Interviewer: The target is a bacterial YCII-related domain-containing protein.

Its sequence is: MQYLVIAYDNDGALERRLESREAHIEGARKLMSEGKIIDAGALIEDDMMVGSTLFVDFENDEEIDEWLLNEPYVKNNVWNMDEFQMVPVKLLPKN

The starting minibinder is: SRRRERAERQARARAEFREKLRAAGFDPDAFSEKEQNMLRAMRKIIREGKRKLYGMPPEVLELARAVVAAIKASGNDNDDDRRAR

In silico complex, binder last:
Amino acid sequence: MQYLVIAYDNDGALERRLESREAHIEGARKLMSEGKIIDAGALIEDDMMVGSTLFVDFENDEEIDEWLLNEPYVKNNVWNMDEFQMVPVKLLPKN
Amino acid sequence: SRRRERAERQARARAEFREKLRAAGFDPDAFSEKEQNMLRAMRKIIREGKRKLYGMPPEVLELARAVVAAIKASGNDNDDDRRAR
């Protein structure tokens, strides 16, 4: 199932985000190669990174669990998980 | 600004949860910031029941359920009491 993910950072987490970014991108590119992340980017406010947004495609809840257990922005307390959103979506197919 | 409003909302949520921990007999400072954030998020998910819990090892989930139950038993589990006054 495809999802829109919206994850704003904890207040004051910018330094932790920057320190974790290389590991996050490495994990994200691996998942992109597997077709599990369709696209990803930073949420921007006033030219500052304030969170993440992703389009993802997972077969089941166990894949979502595995993703979030290994996600550096979850592990390092970057994302505010109170407000973490996964919204079911149907993306326009790419030819 | 939306950043300032989000920071203020997060600060209030953090302060309220620390008070609930104290009322339940915990010292909030015995938990790391990450642990407090995790417990607060899990309490919200458990109370609202609107989404599934993801990315939580079973032992962490069990701890969170116990802490949430202790907060409920303390009588200070209503986030909406401020609006009803």

Designer: All structures and binding changes here come from computational prediction, not laboratory measurement.

Interviewer: What does serine in place of the binder's Tyr54 do?

Designer: It is predicted to strengthen binding greatly. The loop tyrosine hydrogen-bonds to target Asp61 and lies against Ile64, Leu68 and Met86, whereas serine bonds through its backbone to target Asp65. Binder Lys52 loses a salt bridge and Arg3 a hydrogen bond, but Gln10 gains a bond to target Glu83, and binder Asn37 gains bonds to the target backbone. Removing the ring may let the binder settle differently. This mutant becomes the parent.

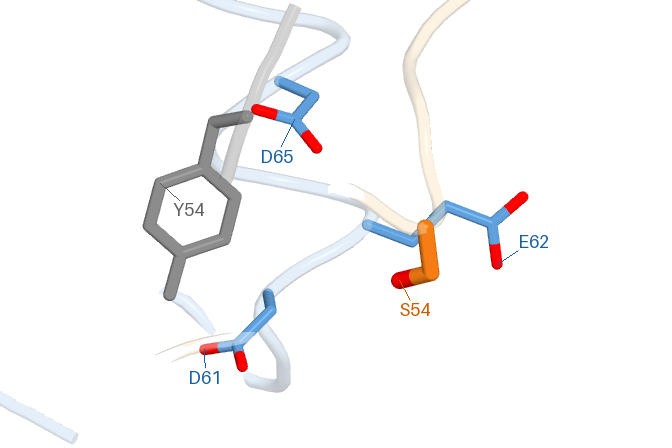
Serine (orange) in place of Tyr54 (gray) near target Asp61, Glu62 and Asp65 (blue), with the old binder overlaid on the new pose. The close-ups each come from a single predicted structure, whose polar contacts are dashed; only those that persist from model to model count as bonds in the text.

Interviewer: And glutamate in place of Arg51, in the same loop?

Designer: Predicted affinity decreases sharply. Arginine rests against target Asp61 and Ile64 and forms a salt bridge with Asp65. The mutant cannot be placed reliably on the target, plausibly because those aspartates repel glutamate.

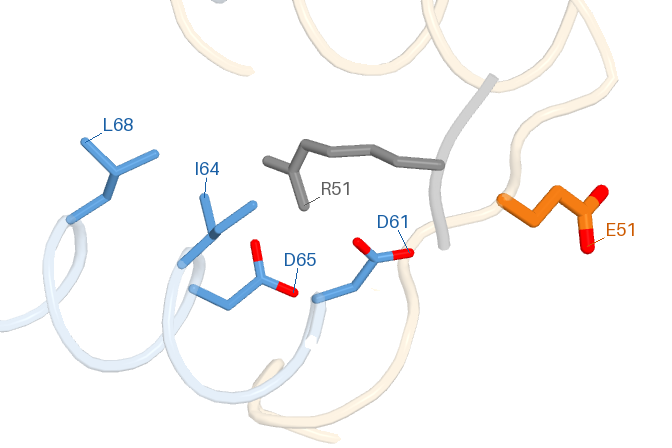
Glutamate in place of Arg51, overlaid on the parent's pose, with target Asp61, Ile64, Asp65 and Leu68.

Interviewer: What about methionine in place of Glu33, in the binder's second helix?

Designer: That is expected to reduce affinity. Glutamate only grazes target Asn77, and methionine finds no stable contact. Binder Asn37 also loses its bonds to the backbone of target Trp79 and Met81, so the effect may be indirect.

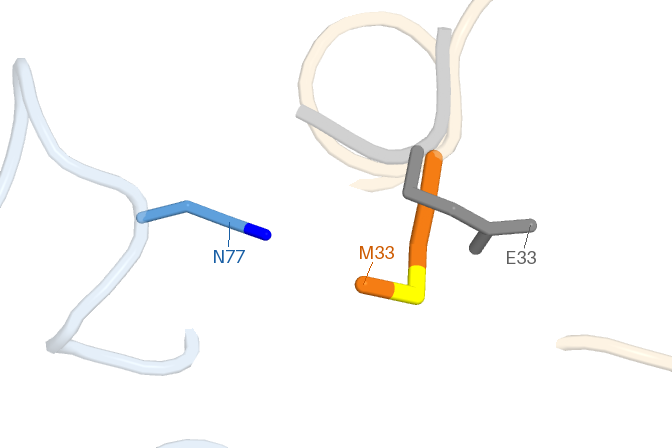
Methionine in place of Glu33, with target Asn77.

Interviewer: How does tyrosine in place of the binder's Asn37 fare?

Designer: It is predicted to weaken binding substantially. From the second helix, asparagine hydrogen-bonds to target Asn77 and the backbone of Trp79, Met81 and Asp82. Tyrosine merely leans on Asn77, and binder Gln10, Lys34 and Met38 lose contacts too. The ring is probably too bulky here.

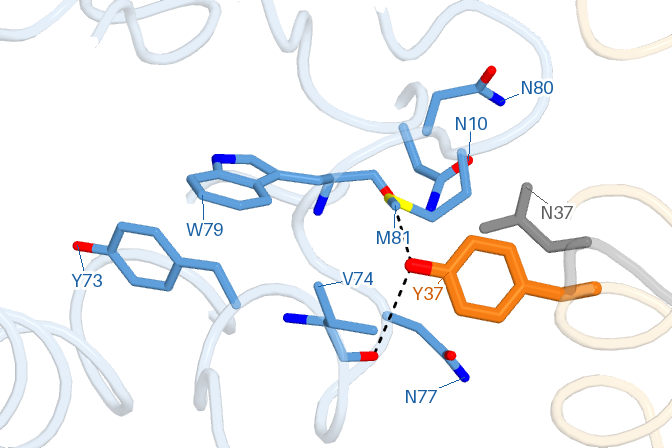
Tyrosine in place of Asn37, with target Asn77, Trp79, Asn80 and Met81.

Interviewer: And aspartate in place of Lys44, further along that helix?

Designer: A large decrease in affinity is predicted. Lysine only brushes target Asp82 and Phe84, yet the mutant has no dependable bound arrangement. An acid near Asp82 may be repelled.

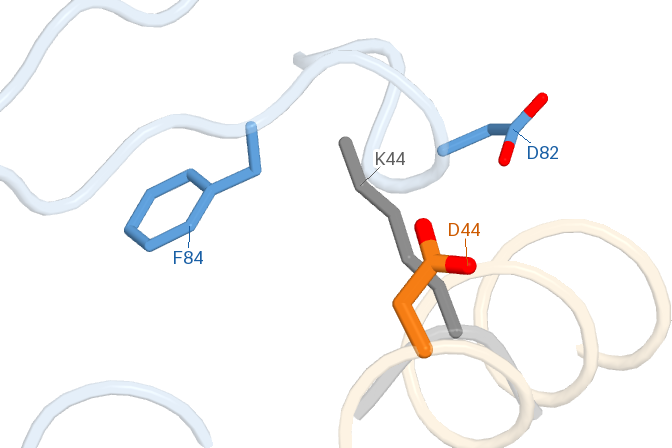
Aspartate in place of Lys44, overlaid on the parent's pose, with target Asp82 and Phe84.

Interviewer: What happens with tyrosine in place of Ala41, on the same helix?

Designer: The mutation is expected to enhance affinity. Alanine touches target Met81, while tyrosine also reaches Leu68 and Phe84, probably covering this hydrophobic patch more fully. Binder Lys44 gains a bond to the target backbone at Phe84, though binder Asn37 loses its bond to target Asp82. This mutant is the new parent, retaining Ser54.

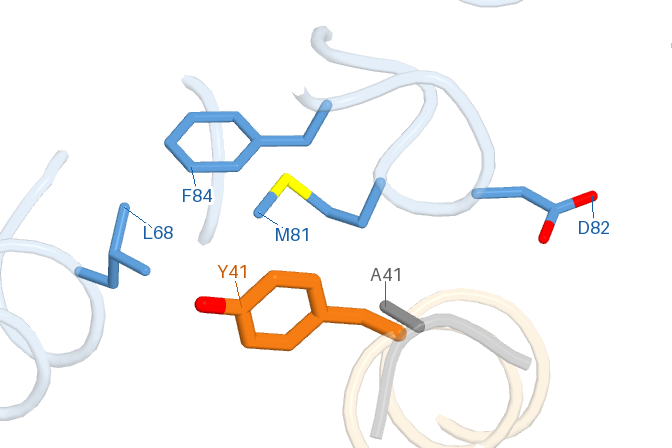
Tyrosine in place of Ala41, with target Leu68, Met81, Asp82 and Phe84.

Interviewer: What about phenylalanine in place of Arg6, in the binder's first helix?

Designer: Predicted affinity decreases. Both side chains lie against target Tyr8, but the uncharged ring cannot keep arginine's salt bridge to target Glu45. Binder Gln10 also loses its bond to target Glu83.

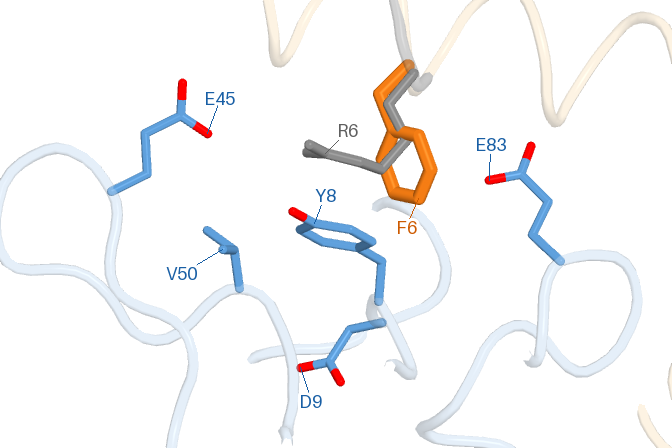
Phenylalanine in place of Arg6, with target Tyr8, Glu45 and Glu83.

Interviewer: And asparagine in place of the binder's Arg85?

Designer: Predicted affinity is essentially unchanged. Neither residue holds a lasting contact with the target from this end of the chain. The parent stays.

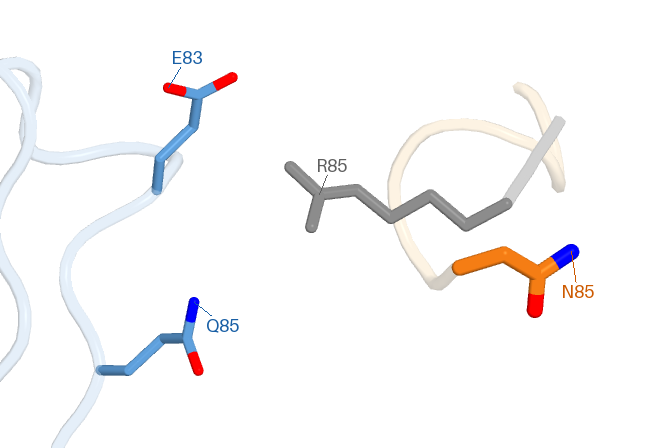
Asparagine in place of Arg85, with target Glu83 and Gln85.

Interviewer: How does lysine in place of the binder's Arg6 do?

Designer: It is predicted to weaken binding. Lysine keeps the charge but bonds to the backbone of target Asp9 instead of engaging Tyr8 and Glu45, and binder Arg3 leaves target Val50. Together with phenylalanine, this suggests that arginine's reach and flat, charged tip both matter.

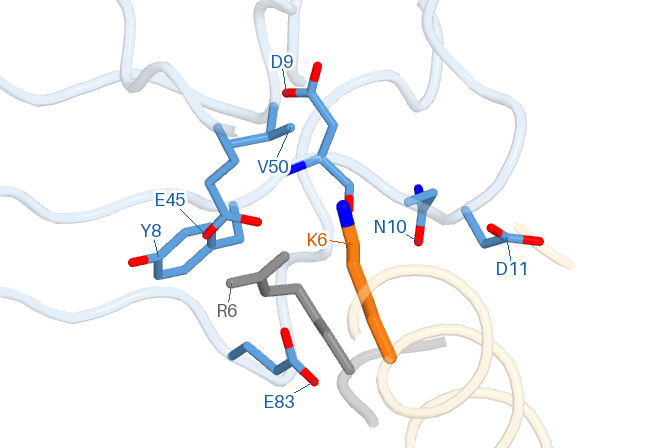
Lysine in place of Arg6, with target Tyr8, Asp9, Glu45 and Val50.

Interviewer: What does serine in place of the binder's Glu33 do?

Designer: Binding is expected to stay about the same, so the parent keeps glutamate. Serine turns a glancing contact with target Asn77 into a hydrogen bond, without evident benefit. Given the methionine result, a polar residue may suit this position.

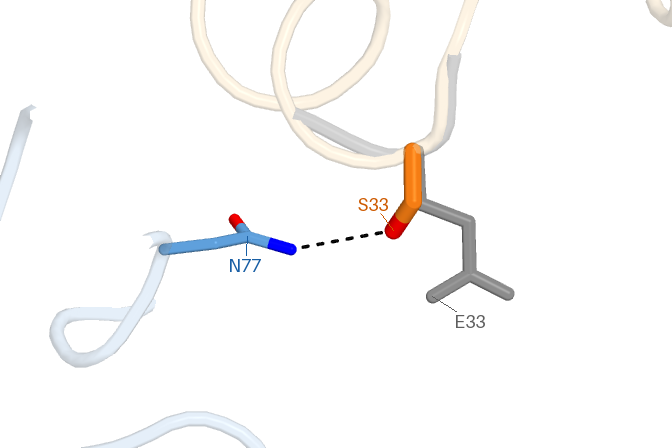
Serine in place of Glu33, with target Asn77.

Interviewer: And histidine in place of the binder's Arg85?

Designer: No real change in affinity is predicted. Like arginine, histidine has no persistent partner on the target, and it is not carried forward.

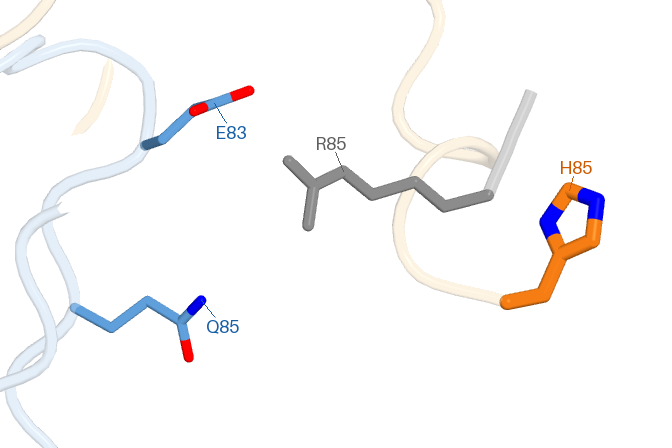
Histidine in place of Arg85, with target Glu83 and Gln85.

Interviewer: What about isoleucine in place of the binder's Asn37?

Designer: Predicted affinity holds roughly level, and the parent stays. Isoleucine gives up asparagine's hydrogen bonds and nestles against target Asn80 and Met81. Binder Arg3, Tyr41 and Lys44 also lose contacts. Asparagine's bonds therefore seem replaceable, which points to size or shape as tyrosine's problem at position 37.

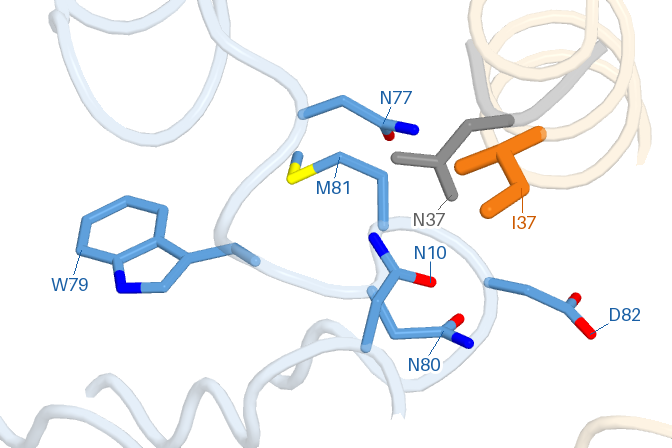
Isoleucine in place of Asn37, with target Asn77, Trp79, Asn80 and Met81.

Interviewer: How does glutamate in place of the binder's Met56 fare?

Designer: It is expected to reduce affinity greatly. This loop methionine lies against target Asp65 and Leu69. Glutamate puts a negative charge beside Asp65, likely trading favorable packing for repulsion.

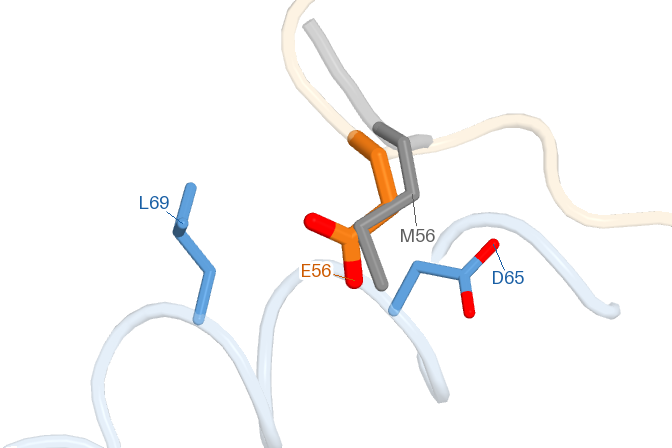
Glutamate in place of Met56, with target Asp65 and Leu69.

Interviewer: And asparagine in place of Lys52, in that loop?

Designer: Predicted binding is much the same, so lysine remains. Both residues bond to target Asp61 through their backbone, which may explain the tolerance. Asparagine's added packing against Asp61 brings no apparent advantage.

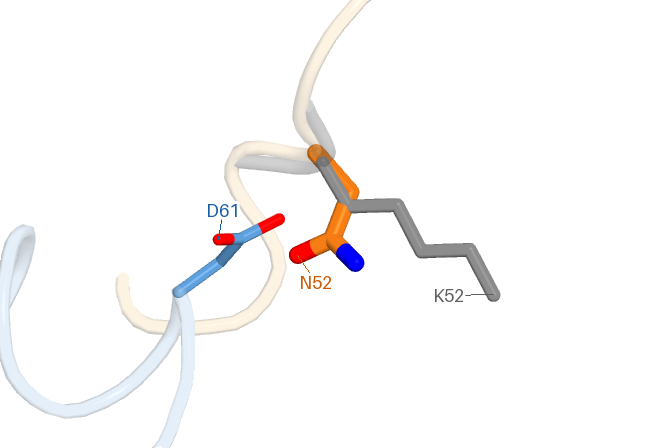
Asparagine in place of Lys52, with target Asp61.

Interviewer: What happens with threonine in place of the binder's Arg51?

Designer: This mutation is predicted to weaken binding severely. Threonine just skims target Asp61, losing the Ile64 contact and the Asp65 salt bridge, and binder Lys52 loses its backbone bond. Since a neutral replacement also fares poorly, arginine's own contacts probably matter, beyond any repulsion of glutamate.

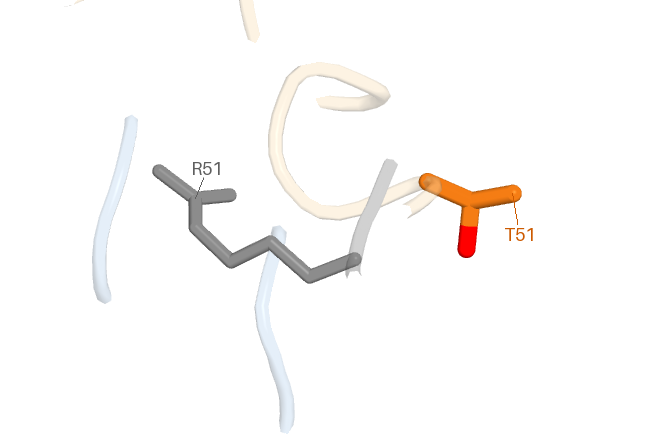
Threonine in place of Arg51, with the old binder overlaid on the new pose.

Interviewer: And methionine in place of Arg3, in the binder's first helix?

Designer: Affinity is expected to remain similar, and the parent stays. Methionine keeps arginine's contact with target Val50 and also touches Glu45, so a positive charge seems unnecessary here.

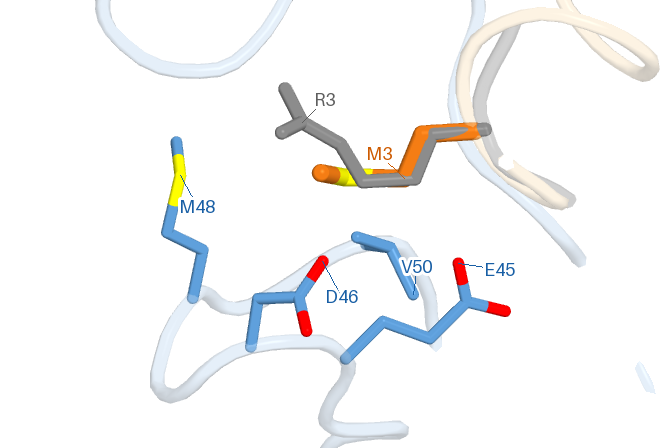
Methionine in place of Arg3, with target Glu45, Asp46, Met48 and Val50.

Interviewer: Which design ranks best overall?

Designer: The one with serine in place of Tyr54 and tyrosine in place of Ala41. Its interface is modelled with confidence, and it is predicted to bind far more strongly than the starting design.

Its sequence is: SRRRERAERQARARAEFREKLRAAGFDPDAFSEKEQNMLRYMRKIIREGKRKLSGMPPEVLELARAVVAAIKASGNDNDDDRRAR

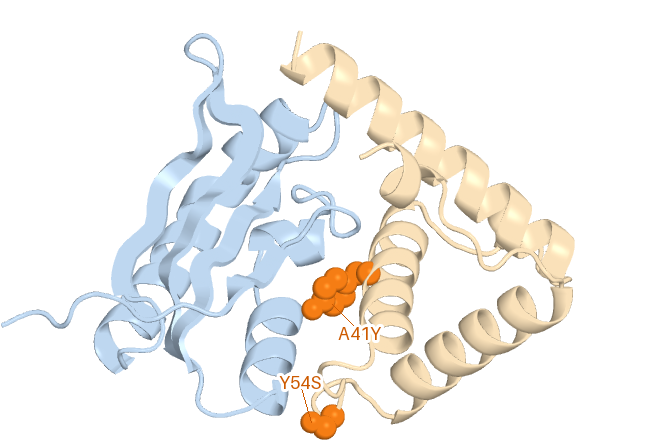
The whole final complex, with the target pale blue, the binder pale orange and side chains that differ from the start as orange spheres.

Interviewer: What does this target want from a binder?

Designer: The predictions favor a binder that complements an acidic surface and covers its hydrophobic patches. In the binder's loop, that means Arg51 pairing with target Asp65, a nonpolar Met56 against target Leu69, and a small residue such as serine at 54. In the first helix, they favor Arg6, which engages target Tyr8 and Glu45 together.

In the second helix, they favor tyrosine at 41, over target Leu68, Met81 and Phe84, and a modestly sized asparagine or isoleucine at binder position 37. Lysine suits 44, and a polar residue suits 33. Binder positions 3, 52 and 85 tolerate the replacements tried.

The predictions disfavor acidic side chains at binder positions 44, 51 and 56, threonine at 51, lysine or phenylalanine at 6, methionine at 33, and tyrosine at 37 or 54.